Q: What surface does the antibody cover on this target, a carrier domain-containing protein from the Microgenomates group?

Target sequence: MDKKSQIIKRLAEHIGVEPEDIDEDDAFLTDLHMNPMEMSDFVHSLTSLDLDVSHLNLAEIETIADLLEALGAVELS

Starting antibody Fv: VH: QVQLQQSGDDLVKPGASVKLSCKASGYDFKYHNIDWIKQRPGQGLEWIGRIKPGEGNTYYNEIFKGKATLTVDISSSTAYIQLSSLSSEDSAVYFCARLERKKIEFDYWGQGTSVTVSS VL: DIQMTQSPASLSASVGETVTITCRTSGDIKGWLAWYQQKQGKSPQLLVYNANNLADGVPSRFSGSGSVTQYTLKISSLQPEDFGNYYCQHGFDSPLTFGGGTKVEIK

This is the structural model for those sequences.
Amino acid sequence: MDKKSQIIKRLAEHIGVEPEDIDEDDAFLTDLHMNPMEMSDFVHSLTSLDLDVSHLNLAEIETIADLLEALGAVELS
Amino acid sequence: QVQLQQSGDDLVKPGASVKLSCKASGYDFKYHNIDWIKQRPGQGLEWIGRIKPGEGNTYYNEIFKGKATLTVDISSSTAYIQLSSLSSEDSAVYFCARLERKKIEFDYWGQGTSVTVSS
Amino acid sequence: DIQMTQSPASLSASVGETVTITCRTSGDIKGWLAWYQQKQGKSPQLLVYNANNLADGVPSRFSGSGSVTQYTLKISSLQPEDFGNYYCQHGFDSPLTFGGGTKVEIK
Repeated sequence: MDKKSQIIKRLAEHIGVEPEDIDEDDAFLTDLHMNPMEMSDFVHSLTSLDLDVSHLNLAEIETIADLLEALGAVELS
Repeated sequence: QVQLQQSGDDLVKPGASVKLSCKASGYDFKYHNIDWIKQRPGQGLEWIGRIKPGEGNTYYNEIFKGKATLTVDISSSTAYIQLSSLSSEDSAVYFCARLERKKIEFDYWGQGTSVTVSS
Repeated sequence: DIQMTQSPASLSASVGETVTITCRTSGDIKGWLAWYQQKQGKSPQLLVYNANNLADGVPSRFSGSGSVTQYTLKISSLQPEDFGNYYCQHGFDSPLTFGGGTKVEIK
């Protein structure tokens, strides 16, 4: 499972939705209803996937696509 | 055909404990939160807490800490609430409900389990 | 904790009337509000989510509106099947809370 899929699966478990119901364009606050504390908790949980989250600027991350790009977890085409 | 099937009603004595069940079917249990809601006779709805089956995390309304304990059994797709040190104030209908996170709403409810505490 | 103040606690109305139920919150819940109908002896049923979205299968005589700290459920052309209890619920922060409820009785 690639890093993108692992991150989406972790998010799905964290908030309680099925992975296929998550759209990369979903906004964490307005579409997934994640408050800042839930967002911080989720991001820190990603360290278990060997992702460096220490340098993220969460204020600049609005959507799942933004997070994936900041973590370098986008698919190559 | 999502369904939440709750255990049968209970008559219990003061000071006892009771464990109620909520069996889920028709969806992937791991990916949906289960919340518990209390309703006393003729009263409104009171949120007890939430369990996230995938992470195992629980969240409680402060007034139910020490009263209610939420658990799950993933293999049987069943959520549980244990109520301890029962008193007459615990006599109520207890609902389980599935939280739809993207809409912040309870889209499916169990039928409710009535607990009656009597001497 | 976000407190929910729902009003009125009860009302009586005739079939065909329009009724309005209000839910006020102690803080901005950003429209993360649902409305439920509960018939006696039954589980609650969703009417409105995200303040103003009608749930599937709910008659169009129901509508939700509001923002920030004040939210309204409107029932236009009240029908006999609409009697029962109505509750608002916020999902903005933990704990989730319900309004105190509104009993709607048909005259």

A: It covers a largely acidic patch with some hydrophobic side chains. The heavy chain lies along target A12 to P19, where a helix ends in a turn, and its third CDR loop reaches target D21, D26, L32, H33 and E38. The light chain meets target L29 and H33. Numbering is sequential along each chain, not by an antibody scheme. All structures and binding effects here are computed, not measured, and may be mistaken.

Q: In the first trial, is light-chain W32->F a favourable change for binding?

A: It is predicted to be neutral, so the start remains the running best. Tryptophan rests against target L29 and H33, while the smaller phenylalanine reaches only H33. The L29 contact seems to matter little.

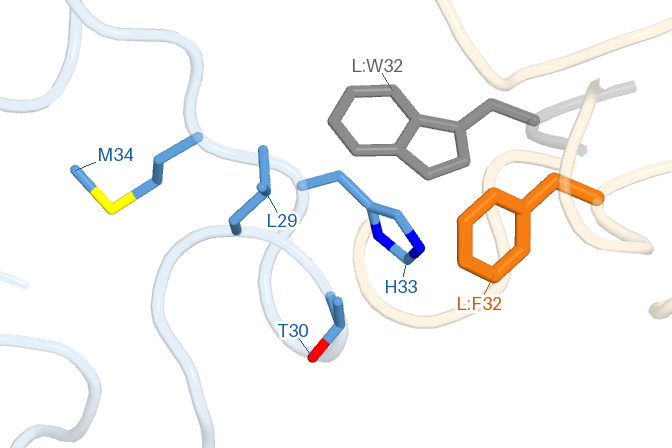
Light-chain W32->F near target L29 and H33, with the old side chain in gray, the new one in orange and target residues in blue. Only one of the repeated predictions is pictured each time, with dashes for its possible hydrogen bonds; the text follows the consensus of the predictions, so the two can differ.

Q: State whether heavy-chain Y31->H with E55->L is favourable or unfavourable.

A: Strongly unfavourable in the prediction, and the pair is dropped. Heavy-chain Y31 lies across target A12, E13, V17, E18 and P19, with a backbone hydrogen bond to V17. Heavy-chain E55 touches target E13 and hydrogen-bonds to H14. The variant has no reliable pose, and the blame cannot be divided between the changes.

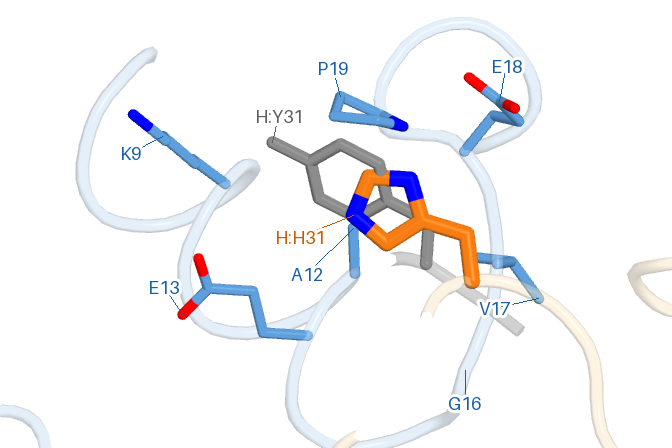
Heavy-chain Y31->H beside target A12, E13, V17, E18 and P19.

Q: How does light-chain W32->S affect the bound state?

A: Its predicted stability is about the same, and the start stays. Serine keeps no steady contact with the target, and heavy-chain R101 loses its backbone hydrogen bond to target H33. Even so, the design appears to manage without a ring here.

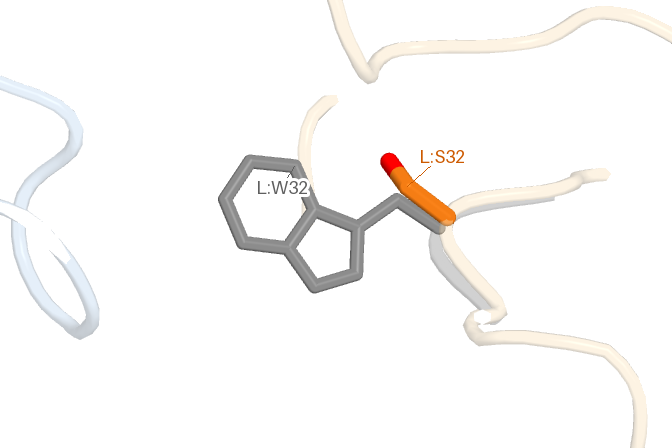
Light-chain W32->S, with the old binder laid onto the new pose and no target residue near enough to draw.

Q: Is heavy-chain Y31->M a favourable change?

A: No, it is predicted to be far worse and is discarded. No dependable pose emerges. Because this change comes alone, it shows that the tyrosine matters. A flexible methionine probably cannot replace a broad, flat ring lying over target A12, E13 and P19.

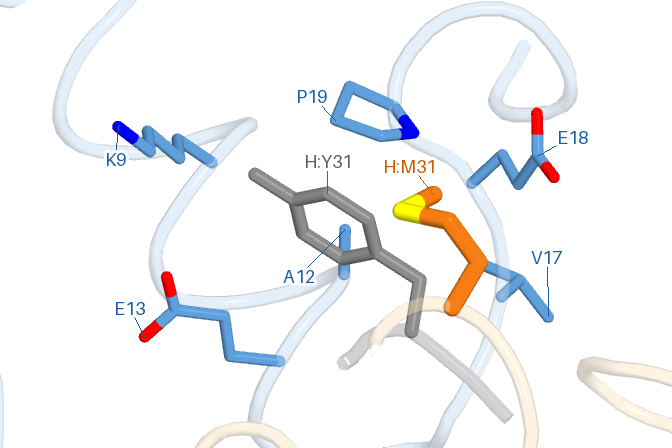
Heavy-chain Y31->M laid onto the earlier design's pose, near target A12, E13, V17, E18 and P19.

Q: Is heavy-chain Y31->S with R101->K favourable or unfavourable?

A: Unfavourable by prediction, so the start stays. Heavy-chain R101 packs against target I15 and V17, hydrogen-bonds to the backbone of L32 and H33, and forms a salt bridge with E38. Lysine keeps the charge, while serine gives up the tyrosine's ring. The pose is too uncertain to show what either does.

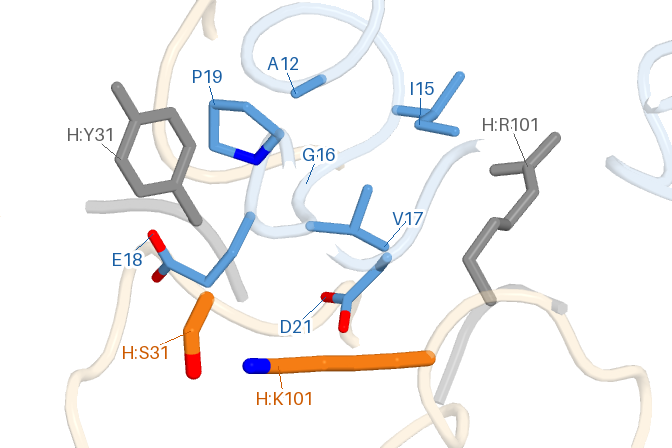
Heavy-chain R101->K and Y31->S near target A12, I15, V17, E18 and P19.

Q: What is the impact of heavy-chain N33->L on the bound state?

A: It is predicted to be stabilised, and this becomes the running best. Asparagine hydrogen-bonds to the backbone of target I15, whereas leucine packs against I15 and G16. Hydrophobic cover apparently suits this spot better than the polar bond. Heavy-chain K30 also no longer sits close to the like charge of target K9, and light-chain F92 gains a backbone hydrogen bond to target N35.

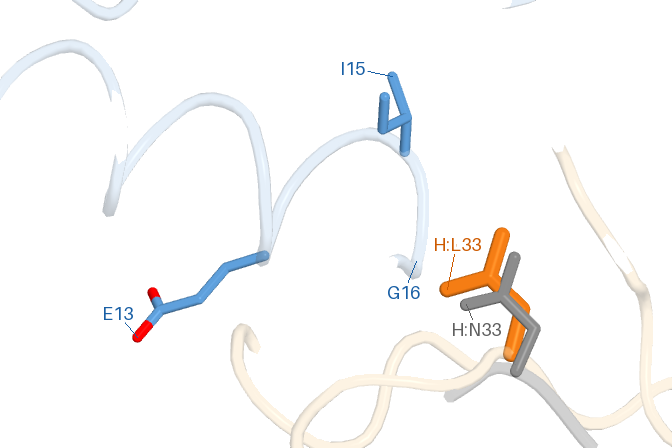
Heavy-chain N33->L beside target E13, I15 and G16.

Q: Does heavy-chain D28->E with Y31->N favour binding?

A: No, the prediction is much worse, and neither is kept. Heavy-chain D28 only grazes target E18, while Y31 covers much of the helix end. The variant cannot be placed with confidence. Losing the tyrosine is the likelier cause, though this pair does not isolate it.

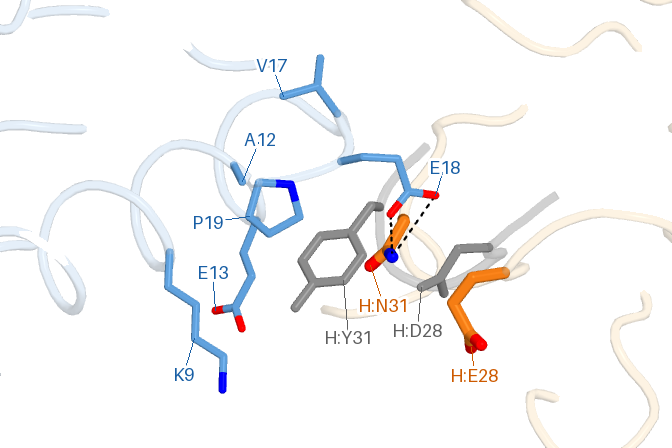
Heavy-chain Y31->N and D28->E near target A12, E13, E18 and P19.

Q: State whether heavy-chain K30->R with H32->R is favourable or unfavourable.

A: Favourable in the prediction, and both join the running best. Heavy-chain R30 keeps the lysine's salt bridge to target E13, though not its packing. Heavy-chain H32 only brushes target G16 and E18, but arginine forms salt bridges with E18 and D21. A long, positive side chain plausibly suits these acids, although the gain belongs to the pair.

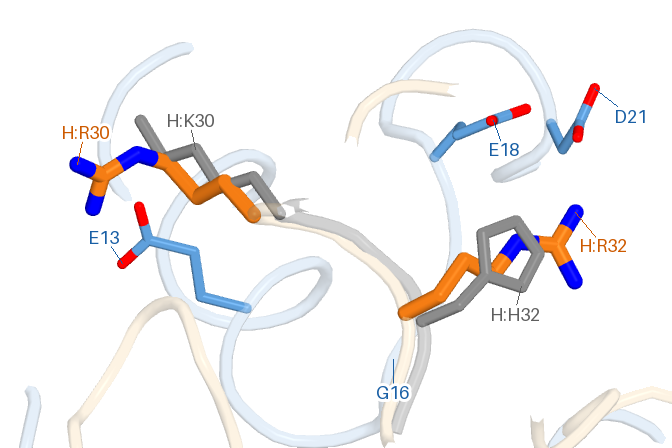
Heavy-chain H32->R and K30->R with target E13, G16, E18 and D21.

Q: How would you characterise the effect of heavy-chain R32->Y on the bound state?

A: It is heavily destabilised in the model, so arginine stays. Tyrosine rests against target E18 but loses the salt bridges to E18 and D21, and heavy-chain R101 slips off target V17. This suggests that position 32 needs charge pairing more than bulk.

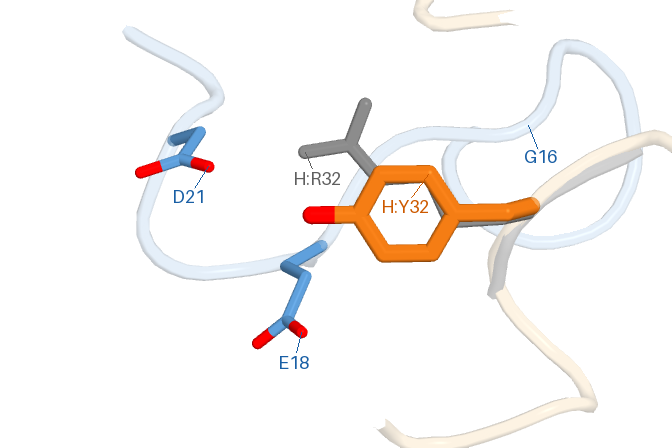
Heavy-chain R32->Y beside target G16, E18 and D21.

Q: Is heavy-chain R101->H with light-chain W32->N a favourable change?

A: No, it is predicted to be far worse and is set aside. The arginine spans target I15, V17, L32, H33 and E38, and the tryptophan covers target L29 and H33. No trustworthy pose remains. The light-chain position tolerated other replacements, which casts suspicion on the histidine, but disturbing both neighbours of target H33 could also be responsible.

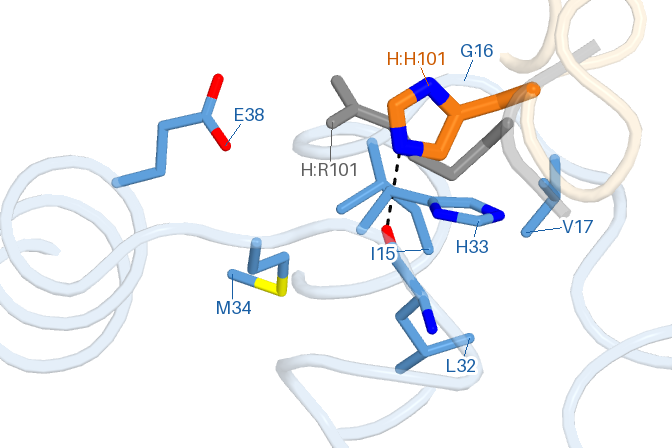
Heavy-chain R101->H among target I15, V17, L32, H33 and E38.

Q: Is heavy-chain K102->S with light-chain W32->F favourable or unfavourable?

A: Strongly unfavourable by prediction, with no reliable pose, and the running best stands. Heavy-chain K102 forms a salt bridge with target D26, hydrogen-bonds to the backbone of D21 and lies against L32. Serine has neither that reach nor that charge. Since light-chain W32->F was neutral in the starting design, losing the lysine is the probable cause.

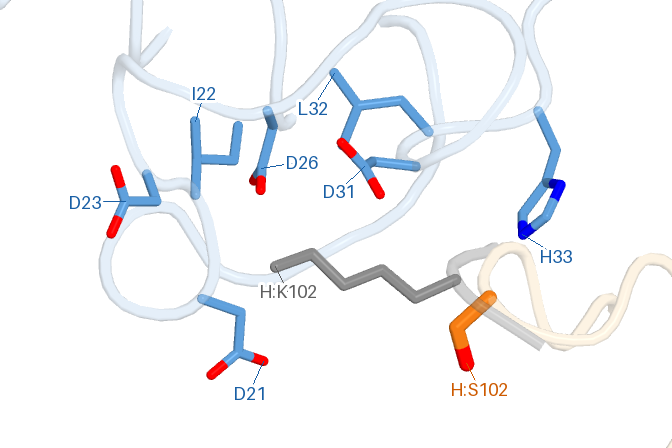
Heavy-chain K102->S near target D21, D26, L32 and H33.

Q: What does heavy-chain R32->Y with R101->K do to the bound state?

A: It is predicted to be greatly destabilised, and both are dropped. The tyrosine again forfeits the salt bridges to target E18 and D21. The lysine keeps contact with target I15, H33 and E38 but leaves V17 and L32. Heavy-chain R32->Y is very costly alone, so this says little about the lysine except that it offers no rescue.

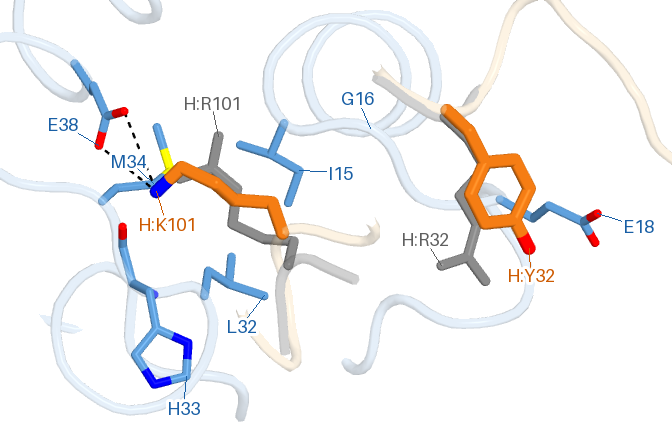
Heavy-chain R101->K and R32->Y near target I15, E18, L32, H33 and E38.

Q: Is heavy-chain G54->S with K103->T favourable for binding?

A: No, it is predicted to be worse and is not kept. Glycine scarcely meets target E13, while serine hydrogen-bonds to its backbone. Heavy-chain position 103 only skims target H33 either way. Elsewhere, heavy-chain L33 loses its packing against target I15, and light-chain N50 its hydrogen bond to target H33. Those losses may outweigh the new bond, but neither change can be singled out.

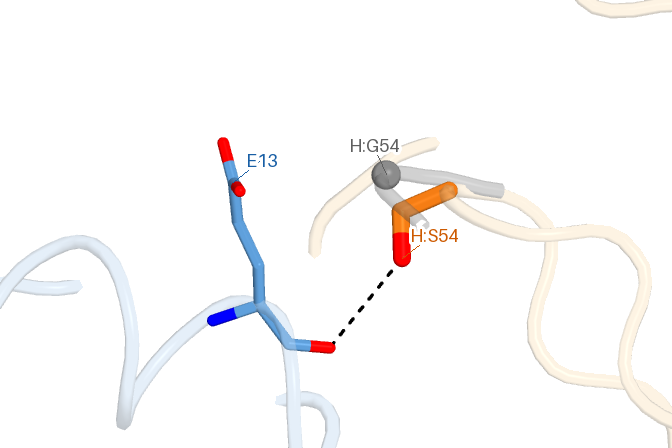
Heavy-chain G54->S beside target E13.

Q: State whether heavy-chain E55->I is favourable or unfavourable.

A: Favourable in the prediction, making a new running best. Isoleucine keeps the glutamate's packing against target E13 and H14 and gives up the hydrogen bond to H14. Removing a negative charge beside target E13 probably more than repays that loss.

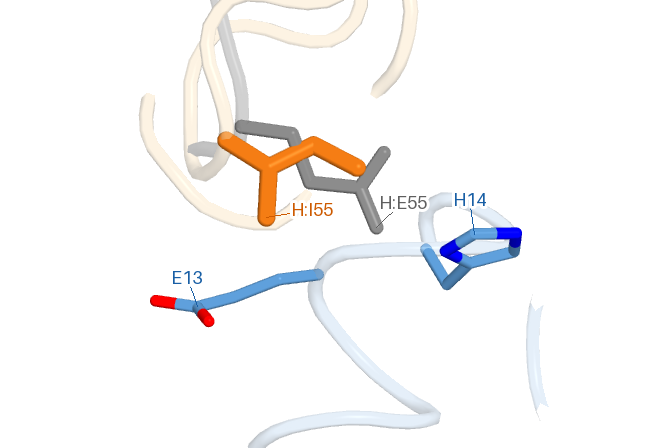
Heavy-chain E55->I beside target E13 and H14.

Q: How does heavy-chain L33->Y with light-chain F92->Y affect the bound state?

A: It is predicted to be destabilised, so the running best is unchanged. Heavy-chain Y33 still covers target I15 and G16 and adds a hydrogen bond to the backbone of H14. Light-chain Y92 keeps its backbone bond to target N35 and adds packing there. However, heavy-chain K52 and I55 both stop packing against target H14. The larger ring at 33 may crowd them, though the pair leaves that uncertain.

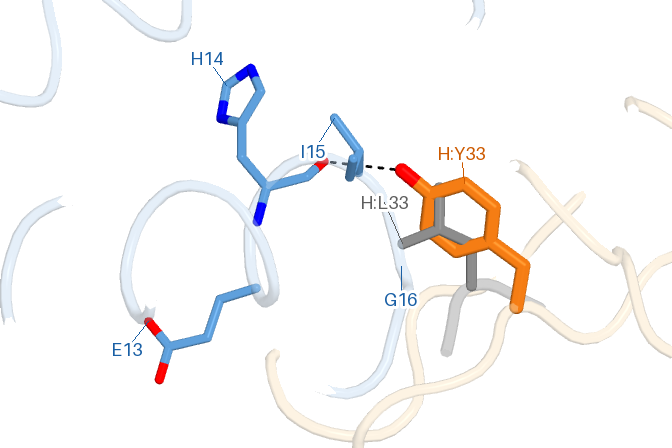
Heavy-chain L33->Y near target E13, H14, I15 and G16.

Q: Is heavy-chain R101->Y a favourable change?

A: It is predicted to be neutral and is not carried forward. Tyrosine packs against target I15, L32, M34 and E38, and a hydrogen bond to E38 replaces the arginine's salt bridge. Heavy-chain K52 now pairs with that acid, while the light chain loses contacts with target L29, H33 and N35. A positive charge at 101 therefore seems dispensable.

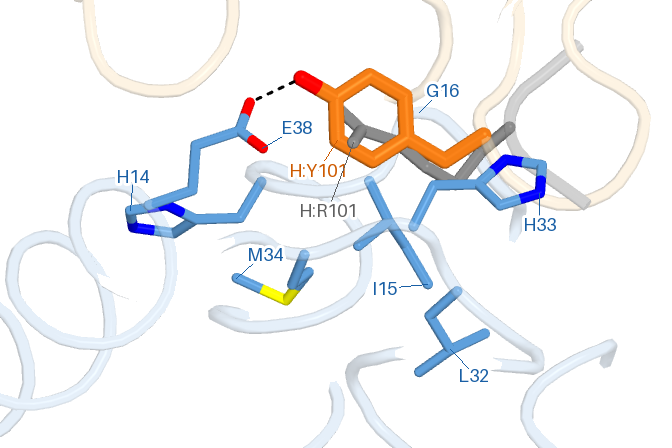
Heavy-chain R101->Y among target I15, L32, H33, M34 and E38.

Q: Is heavy-chain R101->G with I104->L favourable or unfavourable?

A: Favourable by prediction, and both enter the running best. Glycine gives up the arginine's side-chain contacts and makes a backbone-to-backbone hydrogen bond with target G16. Leucine packs against target H33, as isoleucine did. Heavy-chain K52 takes over the salt bridge to target E38, and K102 gains a backbone hydrogen bond to target H33. Glycine may let the loop settle against the target, but neither change is tested alone.

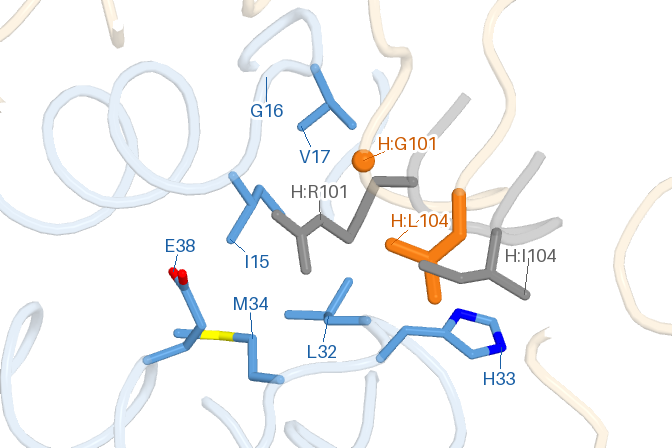
Heavy-chain R101->G and I104->L near target I15, G16, L32, H33 and E38.

Q: Which design is best overall?

A: The one carrying heavy-chain K30->R, H32->R, N33->L, E55->I, R101->G and I104->L, with the light chain unchanged. It is predicted to bind far better than the start, with a confidently modelled interface.

Final design: VH: QVQLQQSGDDLVKPGASVKLSCKASGYDFRYRLIDWIKQRPGQGLEWIGRIKPGIGNTYYNEIFKGKATLTVDISSSTAYIQLSSLSSEDSAVYFCARLEGKKLEFDYWGQGTSVTVSS VL: DIQMTQSPASLSASVGETVTITCRTSGDIKGWLAWYQQKQGKSPQLLVYNANNLADGVPSRFSGSGSVTQYTLKISSLQPEDFGNYYCQHGFDSPLTFGGGTKVEIK

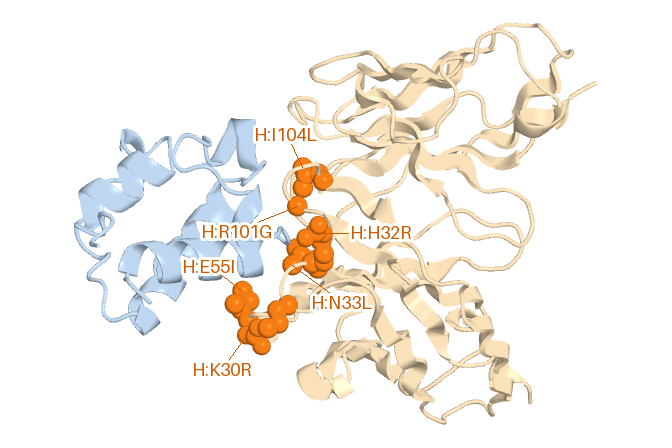
The whole final complex, with the target in pale blue, the binder in pale orange and side chains that differ from the start as orange spheres.

Q: What does this target want from a binder?

A: The predictions favour positive side chains facing its acids: heavy-chain R30 at target E13, R32 at E18, K52 at E38 and K102 at D26. The evidence is most direct for R32. They also favour keeping heavy-chain Y31 over the helix end, with medium-sized hydrophobic residues nearby: heavy-chain L33 on target I15 and G16, and I55 on target H14.

Heavy-chain position 101 needs neither charge nor bulk, provided, it seems, that K52 pairs with target E38. Glycine there does best, accompanied by heavy-chain L104 against target H33. Light-chain position 32 tolerates phenylalanine or serine without predicted gain.

The predictions argue against replacing heavy-chain Y31, removing the charge of R32 or probably K102, and placing an acid at heavy-chain 55 beside target E13. An added hydrogen bond is also no assurance of improvement here when neighbouring residues lose their packing.